# Editing an antibody Fv against a plasmid stabilization system protein

The target is a bacterial plasmid stabilization system protein: MIFSFHPEAKEEFDKAIEYYENIAPGLGYDFALEVHSAIKRSIEHPNAWAVLYEDVRRSLVRRFPYGVLYSKEPAEIFILAVMNLHRNPGYWKKRK

The starting Fv has a heavy chain (HC) and a light chain (LC), each numbered sequentially: VH: QVQLQESGPGLVKPSQTLSLTCSFSGFSLSKDRVNVGWIRQPSGKGLEWLAYILSSDTKFYNPSLKSRLTISKDTSKNQVSLKITSVTAADTAVYFCARGPHILFDYWGQGTLVTVSS VL: DIQMTQSTSSLSASVGDRVTITCRASQRIDDLLAWYQQKPGKAVKLLIYYADILQSGVPSRFSGSGSGTDYTLTISSLQQEDFATYFCQQSGSLPWTFGQGTKLEIK

The two are predicted to dock like this:
């Protein structure tokens, strides 16, 4: 893969899928699709978004109040967080 | 090196329960937080997705077989299992396990043949 | 369910040929499409994901294209090791579904 998840980012992703699936069948899957679309945009345009901290950027997830926080590494896009945008920013900085 | 290995009974009689196990090396179900799925291929036919389990233990099943399928994982053994109840000849296939970062299967096992026959 | 159709079940070609394999979805899947290579007795190999992103370790002669419902896998210069069966998979909707496969044979 030319992208990978920090383990805590993957946990955030999976827990958000579970959360939305419990609200309505299929909604968790819709969320997963929009996250994957955000990942593809980050692969295609890794420098399109402003840097938030050091080399970390954020691609917004459509339809859902989430962002994909990533850094561009030599061989991949590294996903630091699948972040609920209502949380305090910066908790993911220790994942660098 | 990432490897997945299917293990199954080879031969199962109609109406019995088919049990399959996928064992992993080169990664950890708990630490690497990968998702695992099962796919089957009847002889000379296309692939059919069966089930998928997230690292969070959330499960998705193919609706056409949902009532007969159970996917589970044992992180202490680094294994994922699939059970199919009430098997018929239509369940004769090569069974694959595969892993991926959701919706994608980046590593697959070599498959194990299961024949349902009297 | 989204049906995936590979219109060609078998294709004969020679080493060095440019080969294209097509896959059509019964409805839009927004580039959530993967291509796999299958050889008898071997693990299935992911080639392309997100319709056009090459998987790590896959030779650059493989490429993917398409959008909406119509997708293409291209092998720009066929090699001996490329004779295999190729499947597309959609992940735009559950259940995930595969094309029936295109067997690429030596001419």
């Amino acid at each position: 893969m030319i992208f990978s998840f920090h383990p805590e980012a993957k946990e955030e992703f999976d827990k958000a899928i579970e959360y939305y699936e419990n609200i309505a069948p299929g909604l968790g899957y819709d969320f997963a699709l929009e996250v994957h679309s955000a990942i593809k945009r980050s692969i295609e345009h890794p420098n399109a978004w402003a840097v938030l901290y050091e080399d970390v950027r954020r691609s917004l997830v459509r339809r859902f109040p989430y962002g994909v926080l990533y850094s561009k590494e030599p061989a991949e896009i590294f996903i630091l967080a699948v972040m609920n945008l209502h949380r305090n920013p910066g908790y993911w900085k220790k994942r660098k | 090196q990432v490897q997945l290995q299917e293990s199954g009974p080879g031969l199962v009689k109609p109406s019995q329960t088919l049990s399959l196990t996928c064992s992993f090396s080169g990664f950890s179900l708990s630490k690497d937080r990968v998702n695992v799925g099962w796919i089957r291929q009847p002889s000379g036919k296309g692939l059919e997705w069966l089930a998928y389990i997230l690292s969070s233990d959330t499960k998705f099943y193919n609706p056409s077989l949902k009532s007969r399928l159970t996917i589970s994982k044992d992180t202490s053994k680094n294994q994922v299992s699939l059970k199919i109840t009430s098997v018929t000849a239509a369940d004769t296939a090569v069974y694959f396990c595969a892993r991926g970062p959701h919706i994608l299967f980046d590593y697959w096992g070599q498959g194990t043949l299961v024949t349902v026959s009297s | 369910d989204i049906q995936m159709t590979q219109s060609t079940s078998s294709l004969s070609a020679s080493v060095g040929d440019r080969v294209t394999i097509t896959c059509r979805a019964s409805q839009r899947i927004d580039d959530l499409l993967a291509w796999y290579q299958q050889k008898p007795g071997k693990a299935v190999k992911l080639l392309i994901y997100y319709a056009d992103i090459l998987q790590s370790g896959v030779p650059s002669r493989f490429s993917g294209s398409g959008s909406g419902t119509d997708y293409t896998l291209t092998i720009s210069s066929l090699q001996q090791e490329d004779f295999a069966t190729y499947f597309c998979q959609q992940s735009g909707s559950l259940p995930w579904t595969f094309g029936q496969g295109t067997k690429l044979e030596i001419k």

Nothing here is measured in a lab: every structure and outcome is a computer prediction.

## The light chain at target Y29 and the target's N-terminus

Q: Would the LC L94I mutant outcompete the starting design for the target?

A: Plausibly not; they are predicted to be evenly matched. Leucine and isoleucine are similar in size, and either rests against target Y29 from this CDR-L3 position. The starting design remains the parent sequence, the best design so far and the base for new edits.

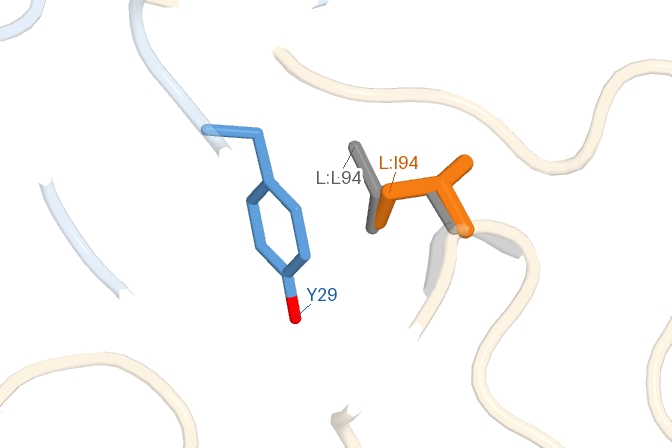
LC L94I beside target Y29, with the old side chain gray, the new one orange and the target blue. The close-ups each come from a single predicted structure, whose polar contacts are dashed; a bond that most other predictions lack is treated as absent in the text.

Q: Does LC Y49H make this Fv a better binder?

A: No, it is predicted to be a far worse one. The framework tyrosine lies against target M1 and F3 and hydrogen-bonds to the I2 backbone, whereas histidine holds no steady contact. HC P101 also loses target M1 and F3, so the larger ring may help organize this patch for both chains. The edit is dropped.

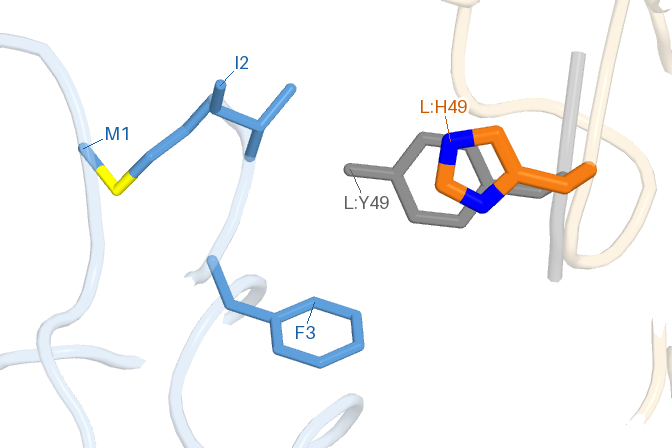
LC Y49H with target M1, I2 and F3.

Q: Does LC S91G disrupt association with the target?

A: No, modelled association is unaffected. This CDR-L3 residue hydrogen-bonds to target Y29 through its own backbone, which glycine can do too. The parent sequence keeps serine.

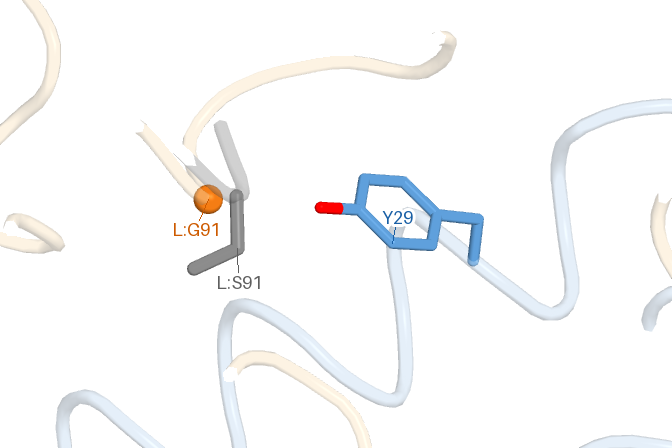
LC S91G next to target Y29.

## CDR-H1 and the CDR3 loops

Q: Would the HC N35D mutant outcompete the parent sequence?

A: Yes, it is predicted to. In CDR-H1, asparagine's hydrogen bond to target K10 becomes a salt bridge with aspartate. The new negative charge also lies near target D14, but attraction to the lysine seems to outweigh that repulsion. This mutant becomes the parent sequence.

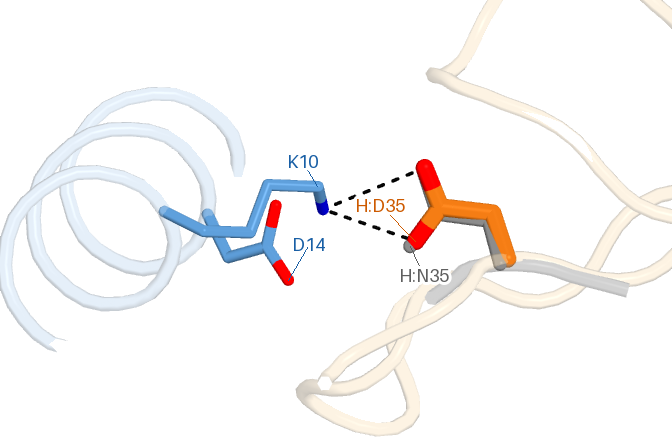
HC N35D with target K10 and D14.

Q: Does LC S91Y make a better binder?

A: No, a worse one is expected, and serine stays. The backbone bond to target Y29 survives, but HC H102 and I103 both lose Y29, and the histidine instead meets target K10 and F13. Since glycine is tolerated here, tyrosine's bulk probably displaces CDR-H3.

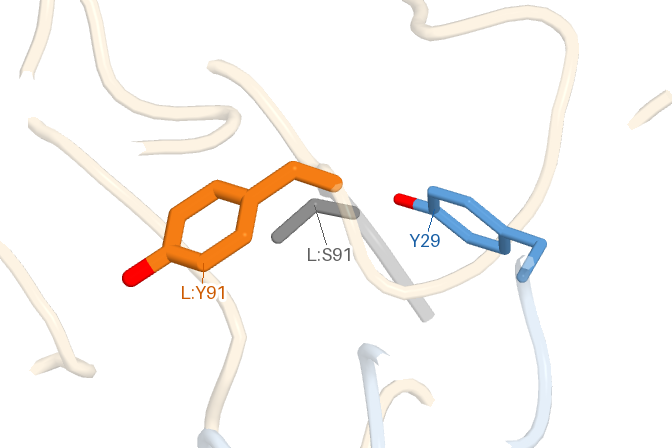
LC S91Y beside target Y29.

Q: Does HC L104V disrupt association?

A: No, predicted association is much the same. Leucine in CDR-H3 leans on target M1, which the shorter valine hardly reaches. Either that contact matters little, or one gained between HC F60 and target E21 compensates. The parent sequence is unchanged.

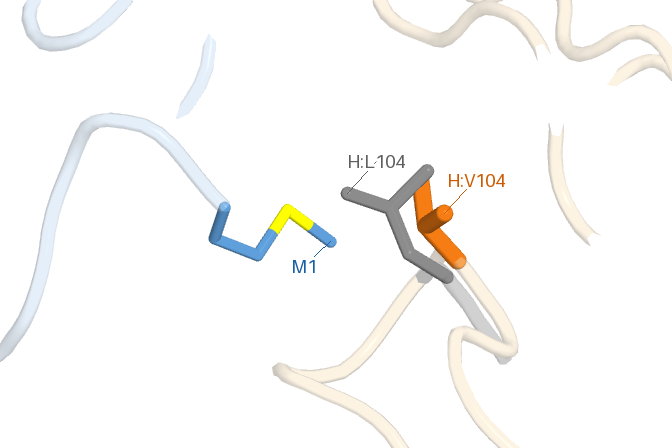
HC L104V near target M1.

Q: Would the HC H102V mutant outcompete the parent sequence?

A: Yes, the prediction suggests it would, and the edit is carried forward. Histidine sits against target Y29, while valine meets target F13 and forms a hydrogen bond from its own backbone to target H36. A smaller residue may let CDR-H3 settle more comfortably among these rings.

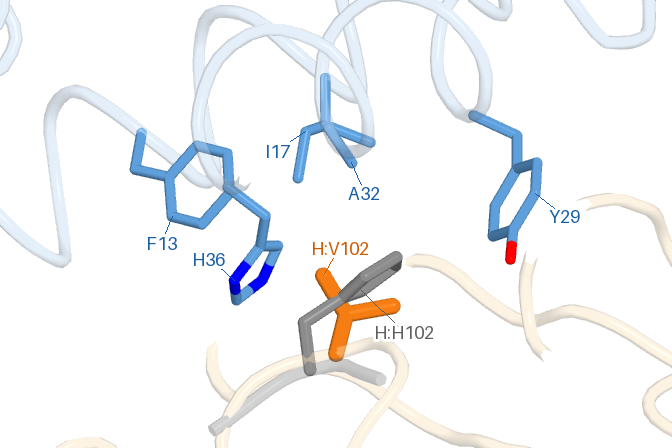
HC H102V among target F13, I17, Y29, A32 and H36.

## The target's first helix and the light-chain flank

Q: Does HC R33S/S56K together with LC L94E make a better binder?

A: No, predicted binding is worse, and none of the edits is kept. HC S33 still touches target K10 but gives up arginine's salt bridge to E11 and its hold on P7. HC K56 lies against target E11 and D14 without the former backbone bond to D14, while LC E94 still meets target Y29. Losing arginine's reach is a plausible cause, though the edits are not separated.

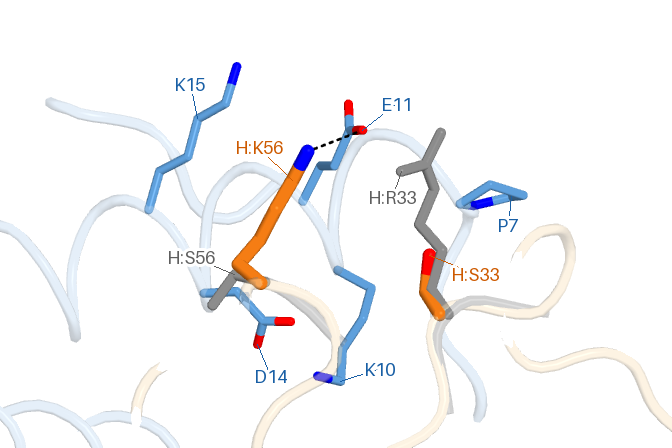
HC R33S/S56K with target P7, K10, E11, D14 and K15.

Q: Does LC L32I/Y49R/L94W disrupt association?

A: Yes, modelled association is severely disrupted, and the mutant is discarded. LC I32 adds target H36 to its L33 contact, and LC W94 stays on target Y29. LC R49 bonds to the target M1 backbone and touches I2, but lacks tyrosine's packing against M1 and F3. HC P101 loses those residues too, just as with LC Y49H, which makes position 49 the likeliest culprit.

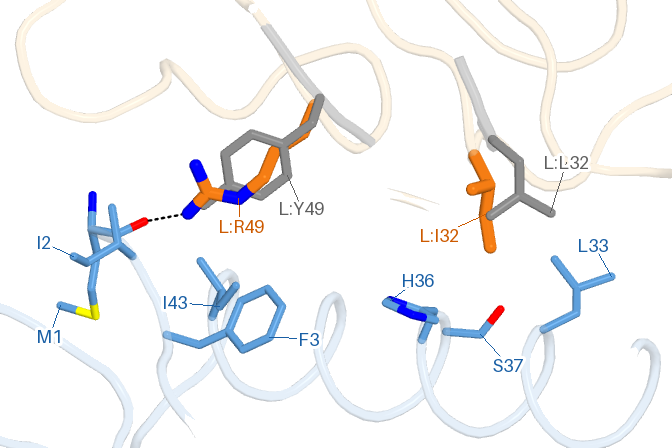
LC L32I/Y49R with target M1, I2, F3, L33 and H36.

Q: Would the HC T58I mutant outcompete the parent sequence?

A: Plausibly not; the prediction has them level. Threonine in CDR-H2 only grazes target E18, whereas isoleucine packs against both I17 and E18. The added contact brings no evident benefit, so threonine stays.

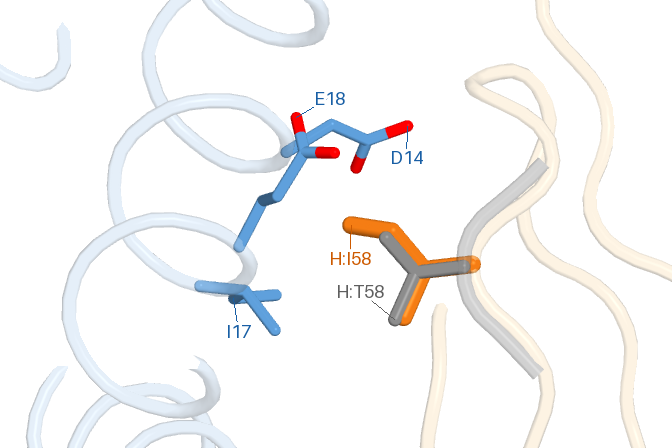
HC T58I near target D14, I17 and E18.

Q: Does HC R33Y together with LC L32F/G92I make a better binder?

A: Yes, it is predicted to, and all three edits enter the parent sequence. HC Y33 trades the salt bridge with target E11 for a hydrogen bond, lies along P7, K10 and E11, and bonds to K10 through its backbone. Nearby, HC S55 and S56 rearrange their bonds to target D14. LC F32 keeps the contact with target L33, and LC I92, like glycine, only skims target Y29 and L33. A broad ring may suit the helix surface, but this mutant cannot assign credit to one edit.

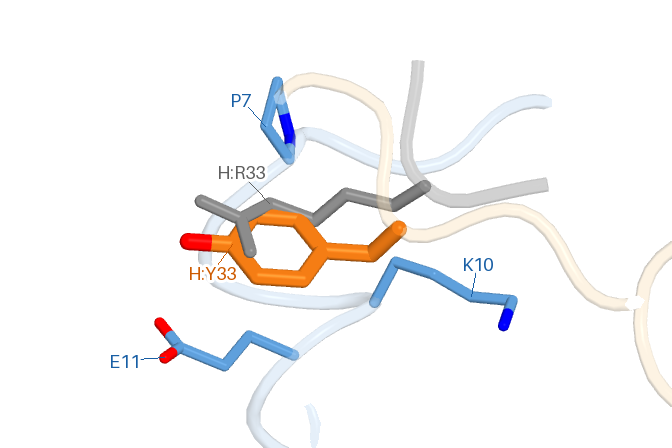
HC R33Y with target P7, K10 and E11.

## Around target L33, H36 and K40

Q: Does LC I92F disrupt association?

A: No, computed association is unaffected. Phenylalanine makes no more than the glancing contact isoleucine has with target Y29 and L33, suggesting that this position lies at the rim of the interface. Isoleucine is retained.

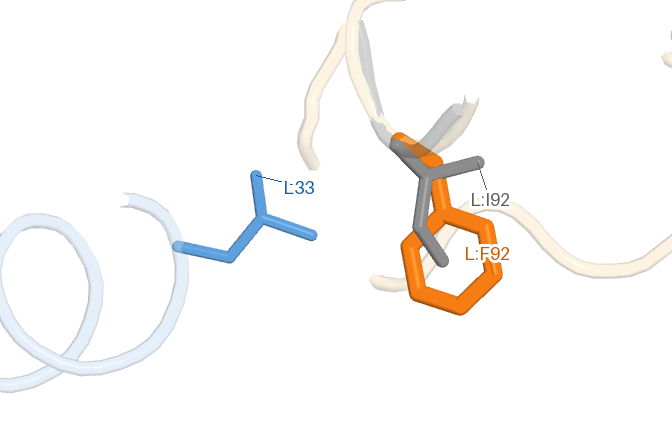
LC I92F near target L33.

Q: Would the LC F32L mutant outcompete the parent sequence?

A: Plausibly not; their predicted binding is about equal. Either hydrophobic side chain covers target L33 from CDR-L1, so this reversion suggests that the earlier gain does not depend on phenylalanine. The parent sequence still carries LC F32.

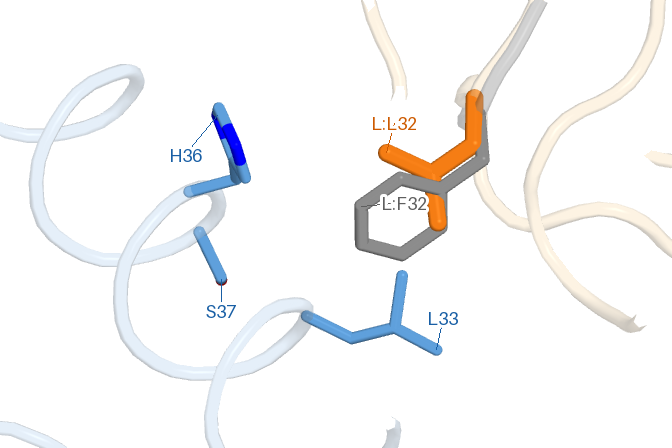
LC F32L with target L33, H36 and S37.

Q: Does HC V102T together with LC F32L/Y50Q make a better binder?

A: No, a much worse one is predicted, and the edits are dropped. LC Y50 in CDR-L2 packs against target F3, H36, K40 and I43, with hydrogen bonds to H36 and K40. Glutamine merely brushes those last two residues. HC T102 keeps target F13 and adds F5 but loses the bond to H36, while LC L32 slips from target L33. Because LC F32L alone is neutral, the missing tyrosine ring is the likeliest cause, though threonine may contribute.

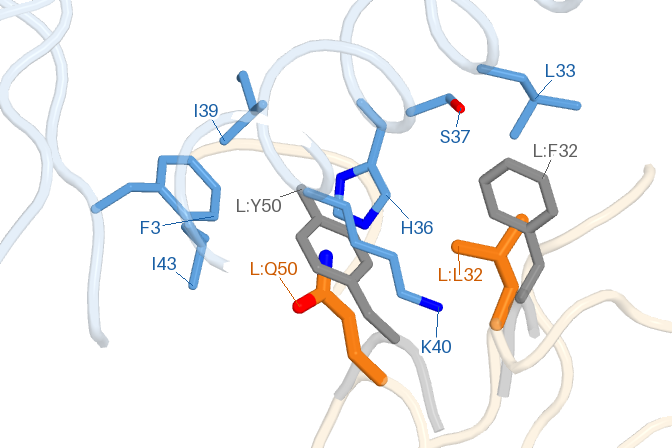
LC F32L/Y50Q with target F3, L33, H36, K40 and I43.

Q: Does HC I103H together with LC I53V/Q55F disrupt association?

A: Yes, association is expected to weaken, so the parent sequence stands. HC H103 retains target L33 and H36 but loses Y29. LC V53 no longer rests on target I2, and LC F55 lacks glutamine's hydrogen bond to the target M1 backbone. HC L104 also comes away from target M1 and H36. Any of these losses could matter.

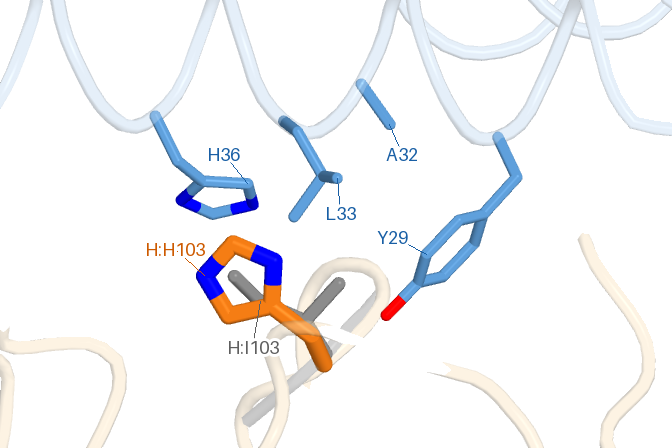
HC I103H among target Y29, A32, L33 and H36.

## CDR-H2 along target D14 and I17

Q: Would a mutant with HC L54W/F60L and LC F32S outcompete the parent sequence?

A: No, it is predicted to lose and is set aside. HC W54 adds target D14 to leucine's I17 contact, but HC S55 and S56 lose hydrogen bonds to D14. HC L60 gives up target E21, and LC S32 scarcely reaches target L33. Crowding by tryptophan and thinner packing at the other sites are both possible explanations.

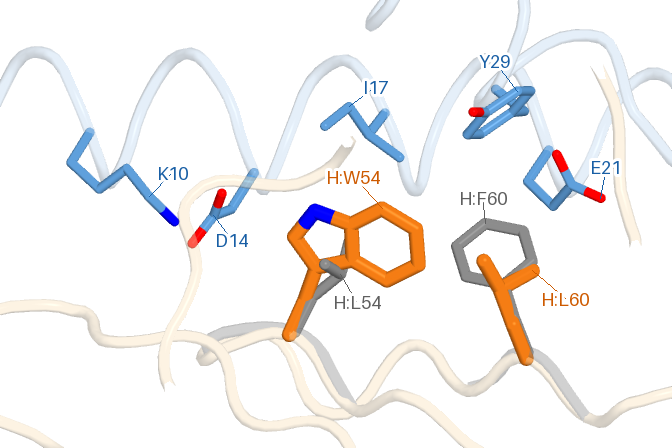
HC L54W/F60L with target K10, D14, I17, E21 and Y29.

Q: Does HC S56T/V102G together with LC I92G make a better binder?

A: No, predicted binding is no different, and the edits are not kept. HC T56 stays on target D14, loses the bond to its backbone and swaps target E18 for K15. LC G92 remains peripheral. HC G102 gives up target F13 and the bond to H36 without an overall penalty. Unless the other edits compensate, the earlier HC H102V gain may owe more to removing histidine than to valine's own contacts.

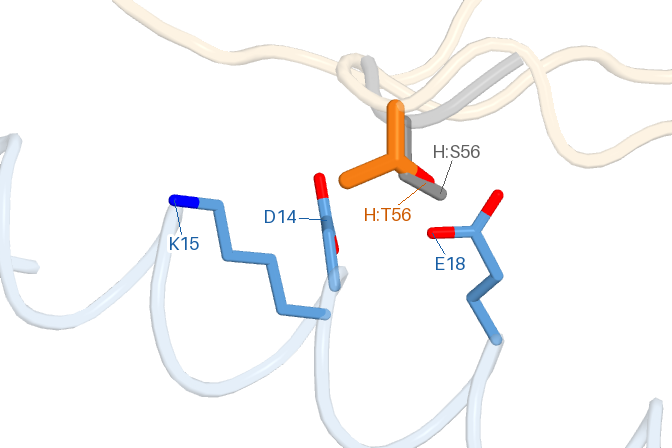
HC S56T beside target D14, K15 and E18.

Q: Does HC L54H disrupt association?

A: Yes, modelled association is disrupted, and leucine stays. Histidine keeps target I17 and makes its own hydrogen bond to D14. However, HC S55 and S56 lose bonds to D14, and HC S56 leaves target E18. The mutant containing HC L54W loses the same bonds, suggesting that a ring here unsettles the neighboring serines.

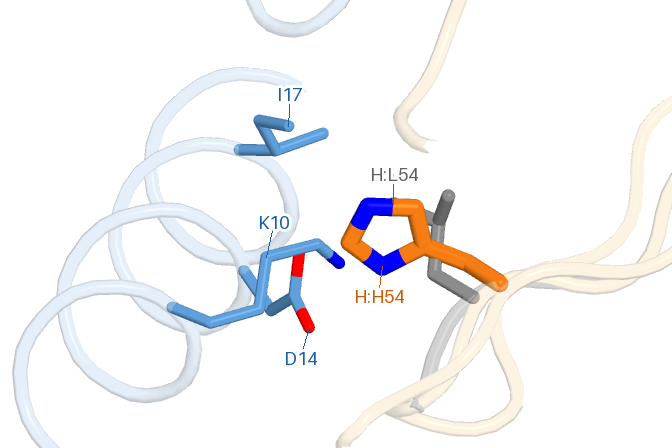
HC L54H with target K10, D14 and I17.

## The whole interface

The best design carries HC R33Y/N35D/H102V and LC L32F/G92I, and is predicted to bind far better than the start: VH: QVQLQESGPGLVKPSQTLSLTCSFSGFSLSKDYVDVGWIRQPSGKGLEWLAYILSSDTKFYNPSLKSRLTISKDTSKNQVSLKITSVTAADTAVYFCARGPVILFDYWGQGTLVTVSS VL: DIQMTQSTSSLSASVGDRVTITCRASQRIDDFLAWYQQKPGKAVKLLIYYADILQSGVPSRFSGSGSGTDYTLTISSLQQEDFATYFCQQSISLPWTFGQGTKLEIK

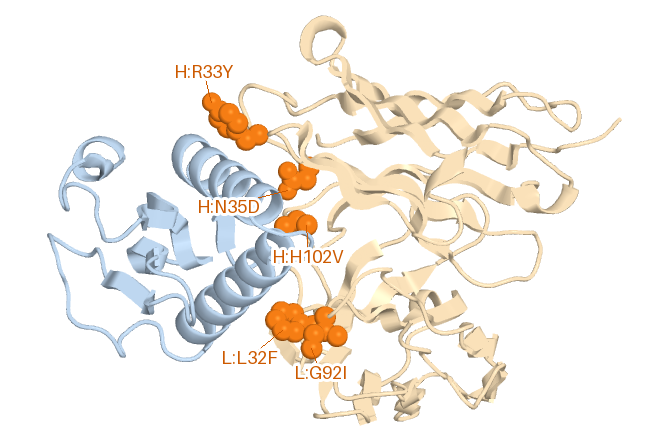
The final complex, with the target pale blue, the binder pale orange and the side chains that differ from the start as orange spheres.

On the light chain, the predictions favor tyrosine at LC 49, covering target M1 and F3, and at LC 50, spanning target F3, H36, K40 and I43. Every severe loss involves replacing one of them, although only position 49 is tested alone.

On the heavy chain, they favor aspartate at HC 35 opposite target K10, leucine at HC 54 against target I17, and a compact residue such as valine at HC 102. Tyrosine at HC 33 appears to suit target P7, K10 and E11, though that evidence is indirect.

There is more latitude at LC 92, HC 58 and HC 104, and between the hydrophobic residues tested singly at LC 32 and 94. The predictions argue against bulk at LC 91 and rings at HC 54, where a side chain can keep its own target contacts yet cost its neighbors theirs.